Client: The target is an Immunity 26/phosphotriesterase HocA family protein from Arthrobacter: MKDGDVFKIPLGDGRAAVGQVVSSYLSAYYVVIFDFVASEEEVPSLVTEALQSEPLFAGLSRDALFRPGRWQVLENRTVDSRKYLPAYKVGWQVPGEYMVVDFSGERMRPATELEKEILPNRTTLSAAIFEDAVRAHVGLEPWKEFFDELRVGDSVKSADLFDA

The starting design is a 73-residue minibinder: QYYEIHPYYYHDGDDDEIYMFYYLIPVDDDDDDVFVVYLVDDDVVLVLTFDELEELEEKLDEKVLESLEKRNQ

Computed backbone of the complex, before any changes:
């Protein structure tokens, strides 16, 4: 798996969604999944349209579904990692001091009080959770409250905190 | 000593539940061959080498694949 790899996610009903690998951390991949669905057969010819759709979900995914080809890589396209990659907090377990790290952990500084409150921990998810969230989004299974945690939101990005 | 708290979410397809554990990763130090894994539901702490942690993650990946293959529309 490489940065920019575009892949399809089977929904189980003959349709697929589209995601893109943004970056990696250790053995996990930061993926973005777009608000785009088409038949599995048509998706390879619709990559440009998929990438122009609104980002729907994002996060660090295990590679378990890439390895058997369930999440099939279609092609590679340039991706703007600055648009997606979050910053994180790293906790001092006692007495509760926190640091801010960029996505890769290469850059680190003390957290402000606000950053301690709003920044997330770096979190890994199994790939199946992302697939389930997409299936729920299109009505194939019930929405779980946890899927809201995957939504691409106004999260603070590494670039916002470290590229100034 | 700083530690990174790293939540890890997965689902067991058999009961469609989302489970979590997390591990503590030493940030800038020392004996980086050991990871502490906390199994929230069982209130169990495991101390794992890097190889043991990789083995755990691989087993979870296999479980995820098996559950998706059992899941029918």
């Amino acid at each position: 798996m490489k940065d920019g790899d575009v892949f399809k996610i089977p929904l189980g009903d003959g349709r697929a969604a589209v995601g893109q690998v943004v970056s990696s951390y250790l053995s996990a991949y930061y993926v973005v999944i777009f608000d785009f669905v088409a038949s599995e057969e048509e998706v390879p010819s619709l990559v440009t349209e998929a990438l122009q759709s609104e980002p729907l979900f994002a996060g660090l995914s295990r590679d378990a579904l890439f390895r058997p080809g369930r999440w099939q890589v279609l092609e590679n396209r340039t991706v703007d990692s600055r648009k997606y990659l979050p910053a994180y907090k790293v906790g001092w377990q006692v007495p509760g001091e926190y640091m801010v790290v960029d996505f890769s952990g290469e850059r680190m500084r003390p957290a402000t009080e606000l950053e301690k409150e709003i920044l997330p921990n770096r979190t890994t998810l199994s790939a199946a959770i992302f697939e389930d969230a997409v299936r729920a989004h299109v009505g194939l299974e019930p929405w779980k409250e946890f899927f809201d945690e995957l939504r691409v939101g106004d999260s603070v990005k590494s670039a916002d905190l470290f590229d100034a | 000593q700083y530690y990174e708290i790293h939540p890890y979410y997965y689902h067991d397809g058999d009961d469609d539940e989302i489970y979590m554990f997390y591990y503590l990763i030493p940030v800038d130090d020392d004996d980086d061959d050991v990871f502490v894994v906390y199994l929230v539901d069982d209130d169990v702490v495991l101390v794992l080498t890097f190889d043991e942690l990789e083995e755990l993650e691989e087993k979870l990946d296999e479980k995820v694949l098996e559950s998706l293959e059992k899941r029918n529309q």

Where do they meet?

Consultant: The binder's first strand pairs with the backbone of a target loop at Thr124 and Ser126, while its helix lies across target Arg62, Ala64, Pro68 and Arg70. Every structure and every effect on binding here comes from computation, not from experiment.

Client: What does E4W+Y9K do?

Consultant: Predicted binding is weaker than for the starting design. Binder Glu4 originally forms a salt bridge with target Arg122, and binder Tyr9 rests against target Thr123, Leu125 and Phe146. The mutant cannot be placed reliably, but losing a charge pair and putting lysine on a hydrophobic patch could both hurt.

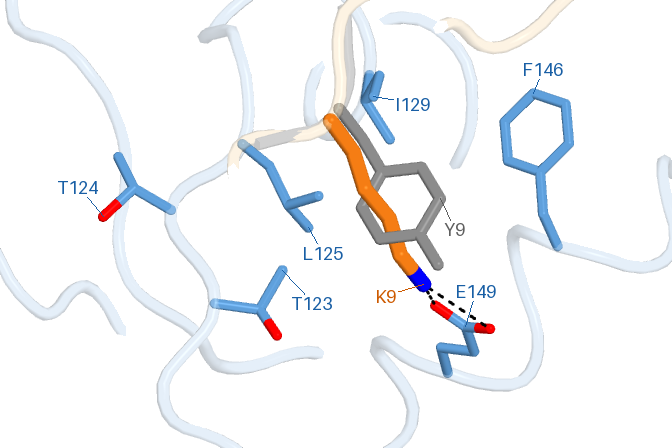
Y9K is shown with the old side chain gray, the new one orange, and target residues including Leu125 and Phe146 blue. These views use one predicted model apiece and draw its polar contacts as dashes; the text follows the consensus of the predictions, so the two can differ.

Client: And E58F+Q73M?

Consultant: Predicted binding is about the same, so neither change is kept. On the binder helix, Phe58 leans on target Arg67, which Glu58 only grazes, to no evident benefit. The binder's last residue makes no lasting contact as either glutamine or methionine.

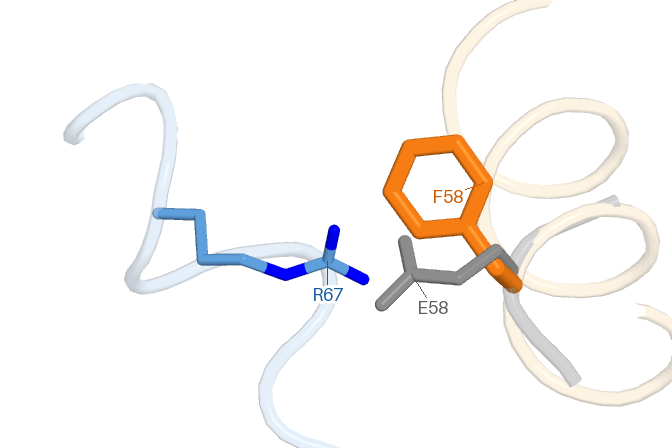
E58F is shown beside target Arg67.

Client: What about H6D+L65W?

Consultant: This mutant has weaker predicted binding. His6, in the binder's first strand, lies against target Arg122 and Thr123 and hydrogen-bonds to Thr124. On the helix, binder Leu65 meets the target's own Leu65 and Pro68. Aspartate may cover the loop poorly, or tryptophan may be too bulky, but there is no dependable structure to tell.

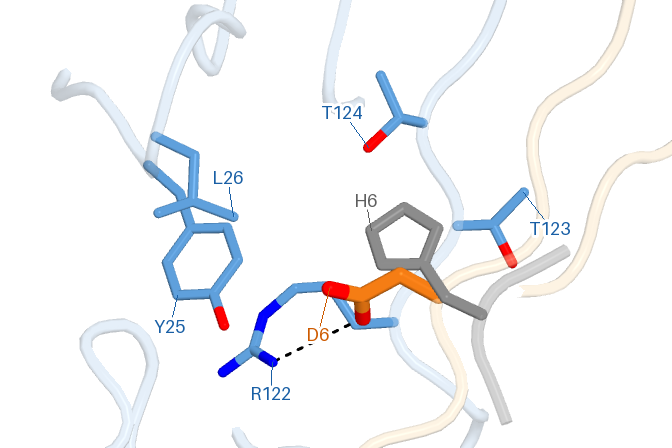
H6D appears with target Arg122, Thr123 and Thr124.

Client: How does E4K fare?

Consultant: Predicted binding is far weaker. Binder Glu4 touches target Val90 and pairs with Arg122. The mutant's placement is uncertain, but lysine probably turns that attraction into repulsion between positive charges.

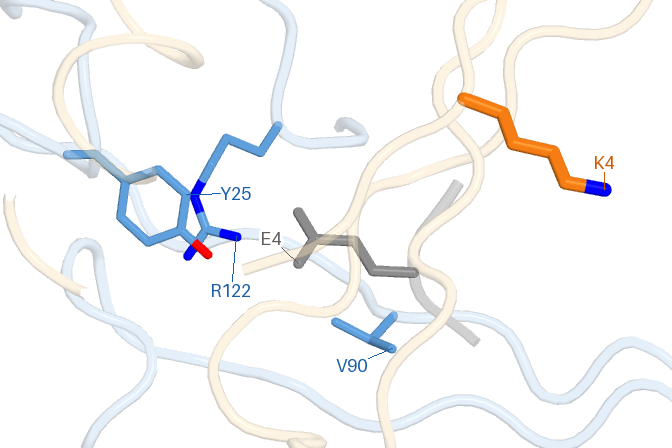
E4K is laid onto the earlier design's pose, near target Tyr25, Val90 and Arg122.

Client: What happens with Y8D+Y9W?

Consultant: Binding is predicted to be weaker, with no trustworthy arrangement of the complex. Binder Tyr8 normally sits against target Arg62 and Thr124, and binder Tyr9 against target Leu125 and Phe146. Removing one ring and enlarging the next may spoil the strand's fit.

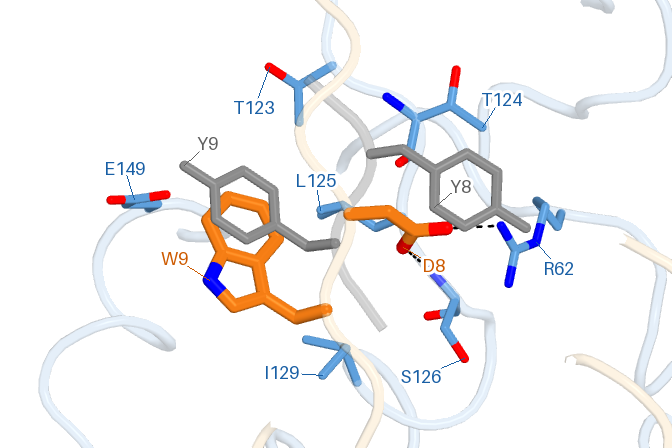
Y8D and Y9W are drawn with target Arg62, Thr124, Leu125 and Ser126.

Client: And H11A+G13Y?

Consultant: Predicted binding is stronger, making this the running best. Binder position 11 only brushes the target before and after. In the adjoining loop, Gly13 has no stable contact, whereas Tyr13 lies against target Ala128 and hydrogen-bonds to Asp132. That makes tyrosine the likelier contributor, though the changes are not separated.

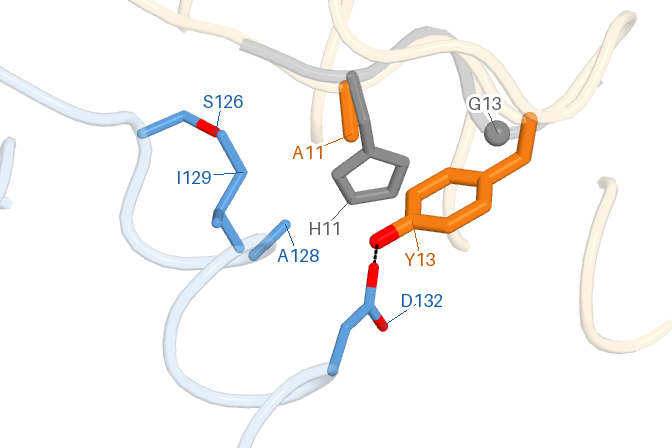
H11A and G13Y are shown near target Ser126, Ala128, Ile129 and Asp132.

Client: What does Q1E do on that background?

Consultant: It leaves predicted binding essentially unchanged and is dropped. The binder's first residue trades a glancing contact with target Gln93 for one with Trp92.

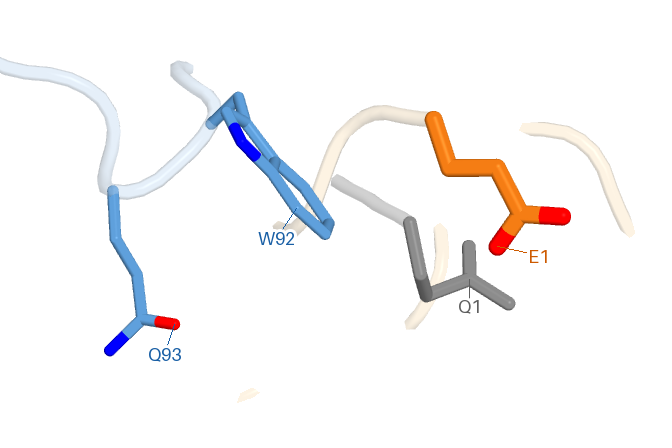
Q1E appears beside target Trp92 and Gln93.

Client: How about Y9L+Y13N?

Consultant: Predicted binding is weaker than for the running best. Binder Leu9 keeps the backbone hydrogen bonds and the contact with target Leu125, but loses Thr123 and Phe146. Binder Asn13 hardly reaches target Asp132. Both replacements seem too small to cover what the tyrosines do.

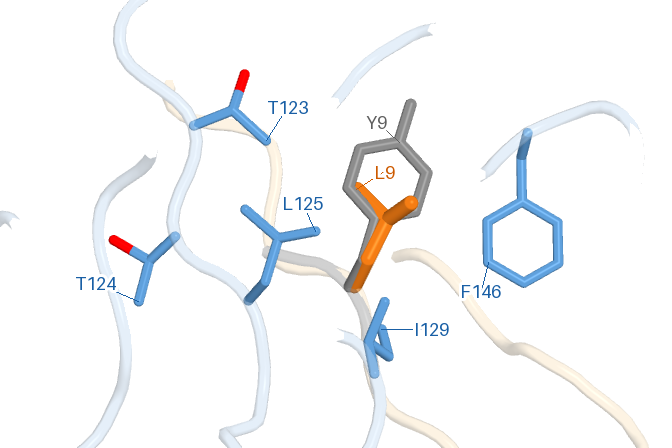
Y9L is shown with target Thr123, Leu125 and Phe146.

Client: And Y2L+D61E?

Consultant: Predicted binding holds level, so the running best stays. Binder Leu2 reaches target Val90, Gly91 and Met99, where Tyr2 has no steady partner. On the helix, Glu61 gives up Asp61's salt bridges to target Arg62 and Arg67 and hydrogen-bonds to Ser126. Gains and losses may cancel.

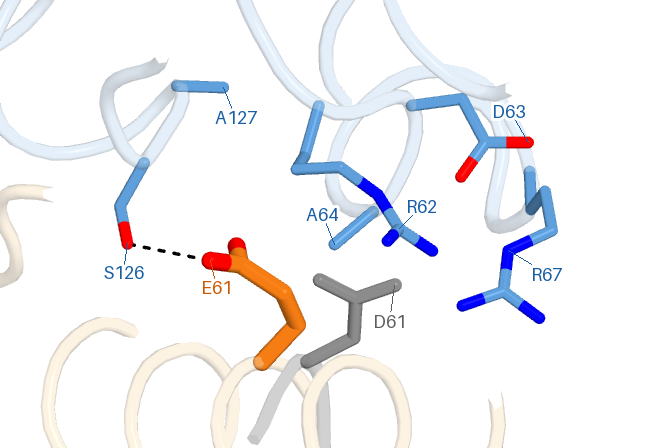
D61E is drawn among target Arg62, Ala64, Arg67 and Ser126.

Client: What comes of E4Y+H6T?

Consultant: The prediction is weaker binding. Tyrosine cannot reproduce binder Glu4's salt bridge with target Arg122, and threonine may be too short to copy binder His6's hydrogen bonds to target Thr124. Both are inferences, since the mutant has no reliable bound structure.

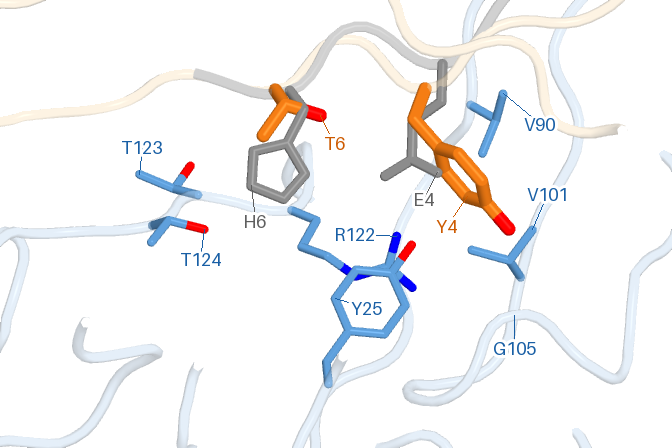
E4Y and H6T appear with target Val90, Arg122 and Thr124.

Client: What about Y13R+D16Y?

Consultant: Predicted binding is weaker. Binder Arg13 gains a salt bridge to target Asp132, but loses Ala128 and sits near positively charged Arg135. In the binder's second strand, Tyr16 exchanges the salt bridge to target Lys144 for packing and a hydrogen bond to Asp132. Binder Glu4 and His6 also lose packing, so the local gains may come at the first strand's expense.

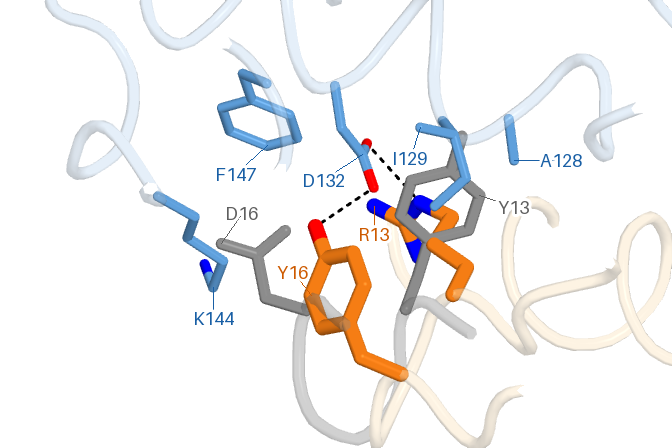
Y13R and D16Y are shown near target Asp132 and Lys144, with the old binder laid onto the new pose.

Client: And N72D?

Consultant: It gives stronger predicted binding and joins the running best. At the end of the binder helix, Asn72 has no consistent partner, while Asp72 forms a salt bridge with target Arg70. The two side chains are similar in size, which points to charge as the reason.

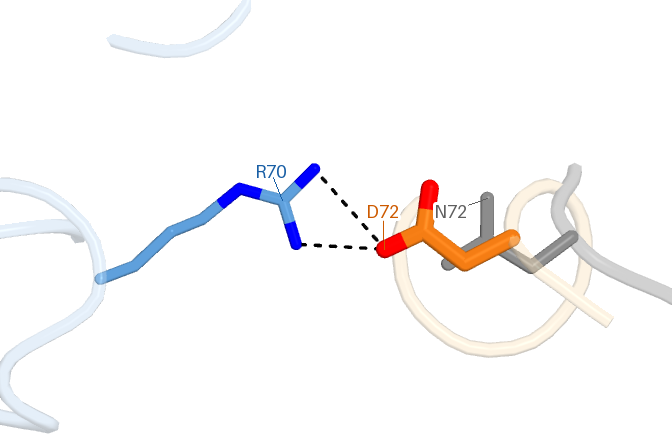
N72D is drawn beside target Arg70.

Client: How does E4R+R71D do?

Consultant: Binding is predicted to be far weaker, and no convincing complex emerges. Binder position 4 again turns positive where it would face target Arg122. On the helix, Arg71 pairs with target Glu131, Asp132 and Glu141, a cluster likely to repel aspartate. Either reversal could contribute.

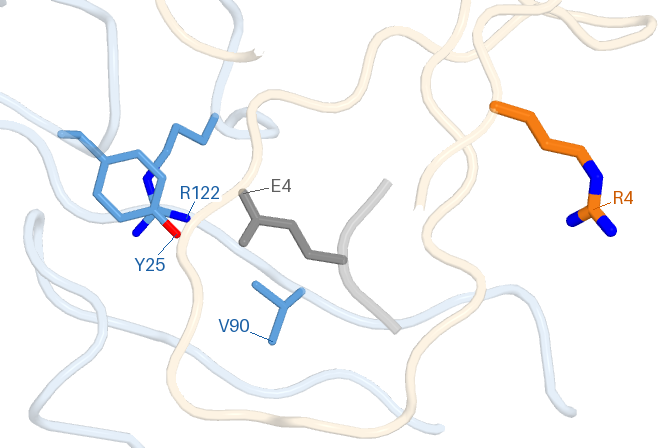
E4R is laid onto the earlier design's pose, with target Tyr25, Val90 and Arg122.

Client: What does I5P do?

Consultant: Predicted binding becomes weaker. Binder Ile5 rests on target Trp92, while Pro5 merely skims Asn121, and the backbone hydrogen bond from binder Tyr3 to target Gly91 disappears. Proline lacks an amide hydrogen and restricts the backbone, so it may distort the strand.

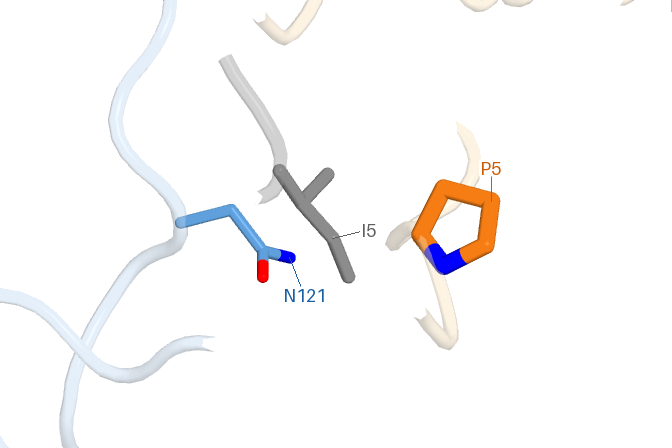
I5P is shown near target Asn121, with the old binder laid onto the new pose.

Client: And Y10H?

Consultant: Here predicted binding is weaker. Either residue at this binder strand position makes only light contact with target Ser126 and Ile129. Contacts elsewhere are both gained and lost, and do not clearly explain the result.

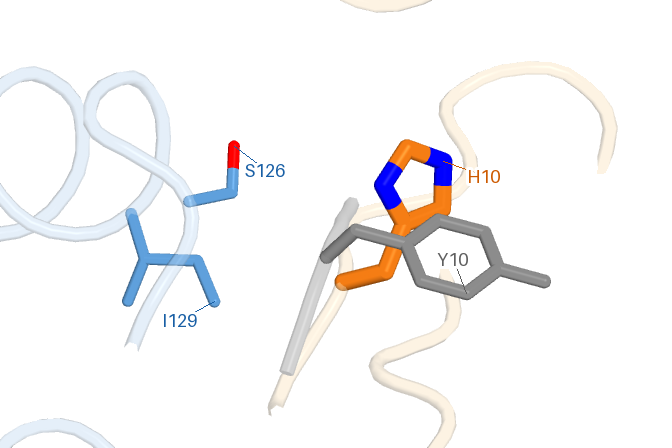
Y10H appears with target Ser126 and Ile129.

Client: What happens with Y2I+E57I?

Consultant: Predicted binding is far stronger, and both changes enter the running best. Binder Ile2 loses Tyr2's contacts with target Glu97 and Met99 and just grazes Gly91. On the helix, Ile57 still lies against target Arg62, without Glu57's salt bridge. Meanwhile binder His6 gains packing on target Thr124, and binder Tyr8 on target Leu125 and Ser126. The strand may settle more closely, but neither change can be credited alone.

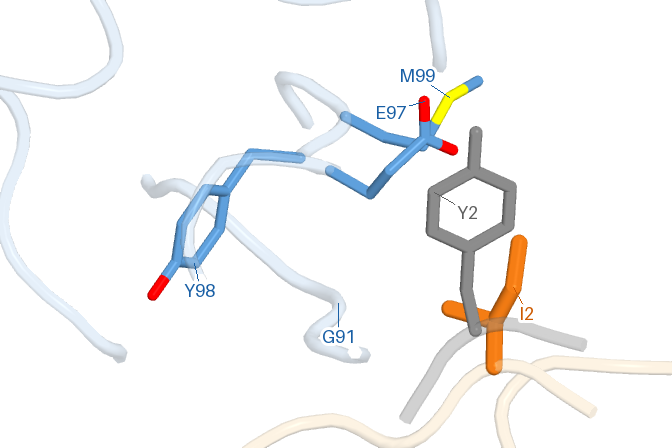
Y2I is drawn with target Gly91, Glu97 and Met99.

Client: How about H6P+F50V?

Consultant: This mutant's predicted binding is far weaker. Binder Pro6 still meets target Arg122 and Thr123 but loses His6's hydrogen bonds to Thr124. On the helix, Val50 gives up only Phe50's faint contact with target Ser27, so proline is the likelier cause, though an effect on the binder's fold is possible for either.

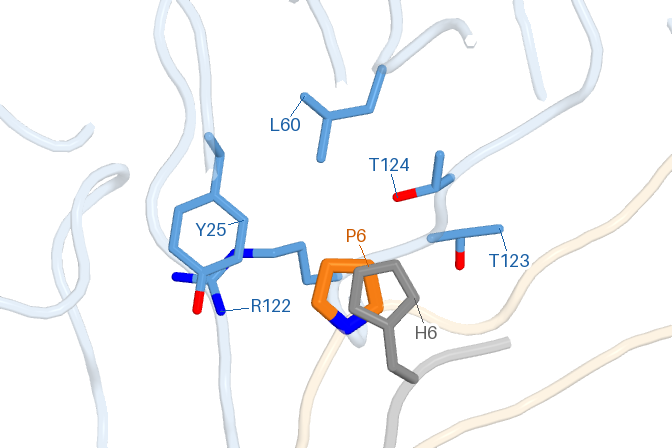
H6P is shown among target Tyr25, Arg122, Thr123 and Thr124.

Client: And H6P+Y22E?

Consultant: Again, predicted binding is far weaker. Binder Pro6 scarcely reaches target Arg122, and binder Pro7 loses target Asn121. Position 22, in the binder's second strand, has no lasting target contact either way, so any effect there is probably indirect.

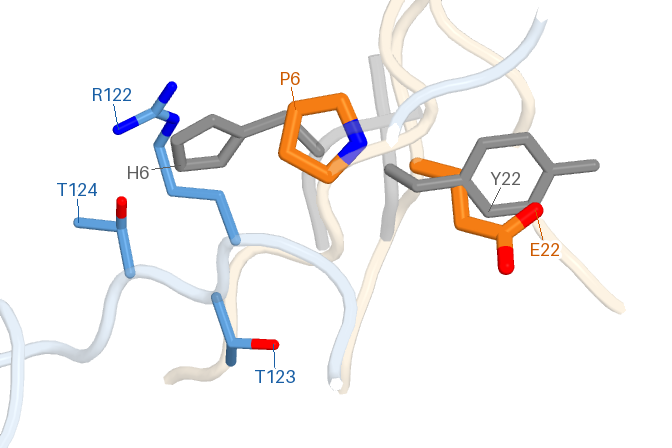
The H6P+Y22E mutant is shown with target Arg122, Thr123 and Thr124.

Client: What about H6P+P7T?

Consultant: Predicted binding is weaker, leaving the running best in place. Binder His6's hydrogen bonds are lost again. Binder Thr7 lacks Pro7's packing on target Asn121 and Thr123, but keeps the backbone bond to Thr124 and adds one to Arg122, which may partly compensate.

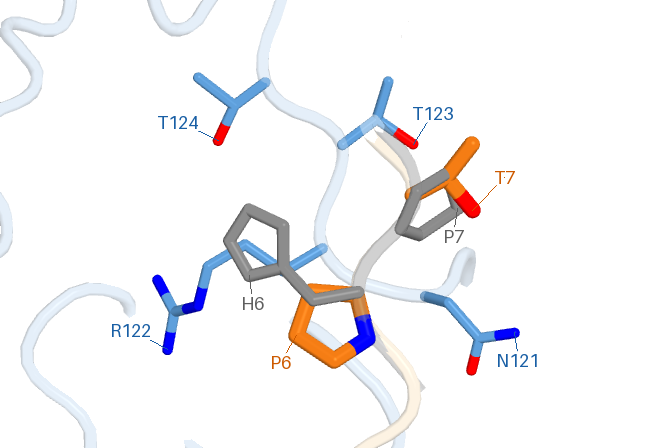
H6P and P7T appear with target Asn121, Arg122, Thr123 and Thr124.

Client: Which design is best overall?

Consultant: It carries Y2I+H11A+G13Y+E57I+N72D, with far stronger predicted binding than the start and a confidently modelled interface: QIYEIHPYYYADYDDDEIYMFYYLIPVDDDDDDVFVVYLVDDDVVLVLTFDELEELIEKLDEKVLESLEKRDQ

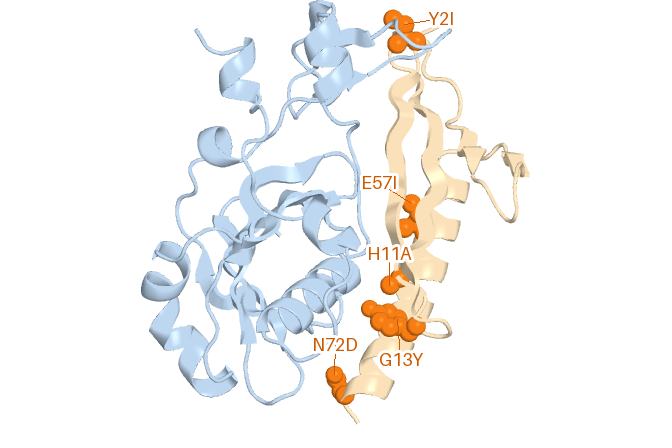
The whole final complex shows the target in pale blue and the binder in pale orange, with side chains that differ from the start as orange spheres.

Client: So what does this target want from a binder?

Consultant: The predictions favor a strand paired with the target backbone at Thr124 and Ser126. Along it, they favor acidic Glu4 facing target Arg122, His6 hydrogen-bonding to target Thr124, and aromatic Tyr8 and Tyr9 covering the surface from target Arg62 to Phe146. The evidence is clearest for Glu4, because the others change only in pairs.

Around that strand, they favor binder Tyr13 at target Ala128 and Asp132, and complementary charges: binder Asp72 at target Arg70 and, less certainly, binder Asp16 at target Lys144 and binder Arg71 at the acidic cluster. Isoleucines at binder positions 2 and 57 are favored together, so not every salt bridge needs keeping.

They disfavor a positive charge at binder position 4, proline at 5 and probably 6, histidine at 10, and shrinking Tyr9 and Tyr13 together. Extra contacts at the edges do not guarantee stronger predicted binding, and seem most useful when the central strand keeps its hold.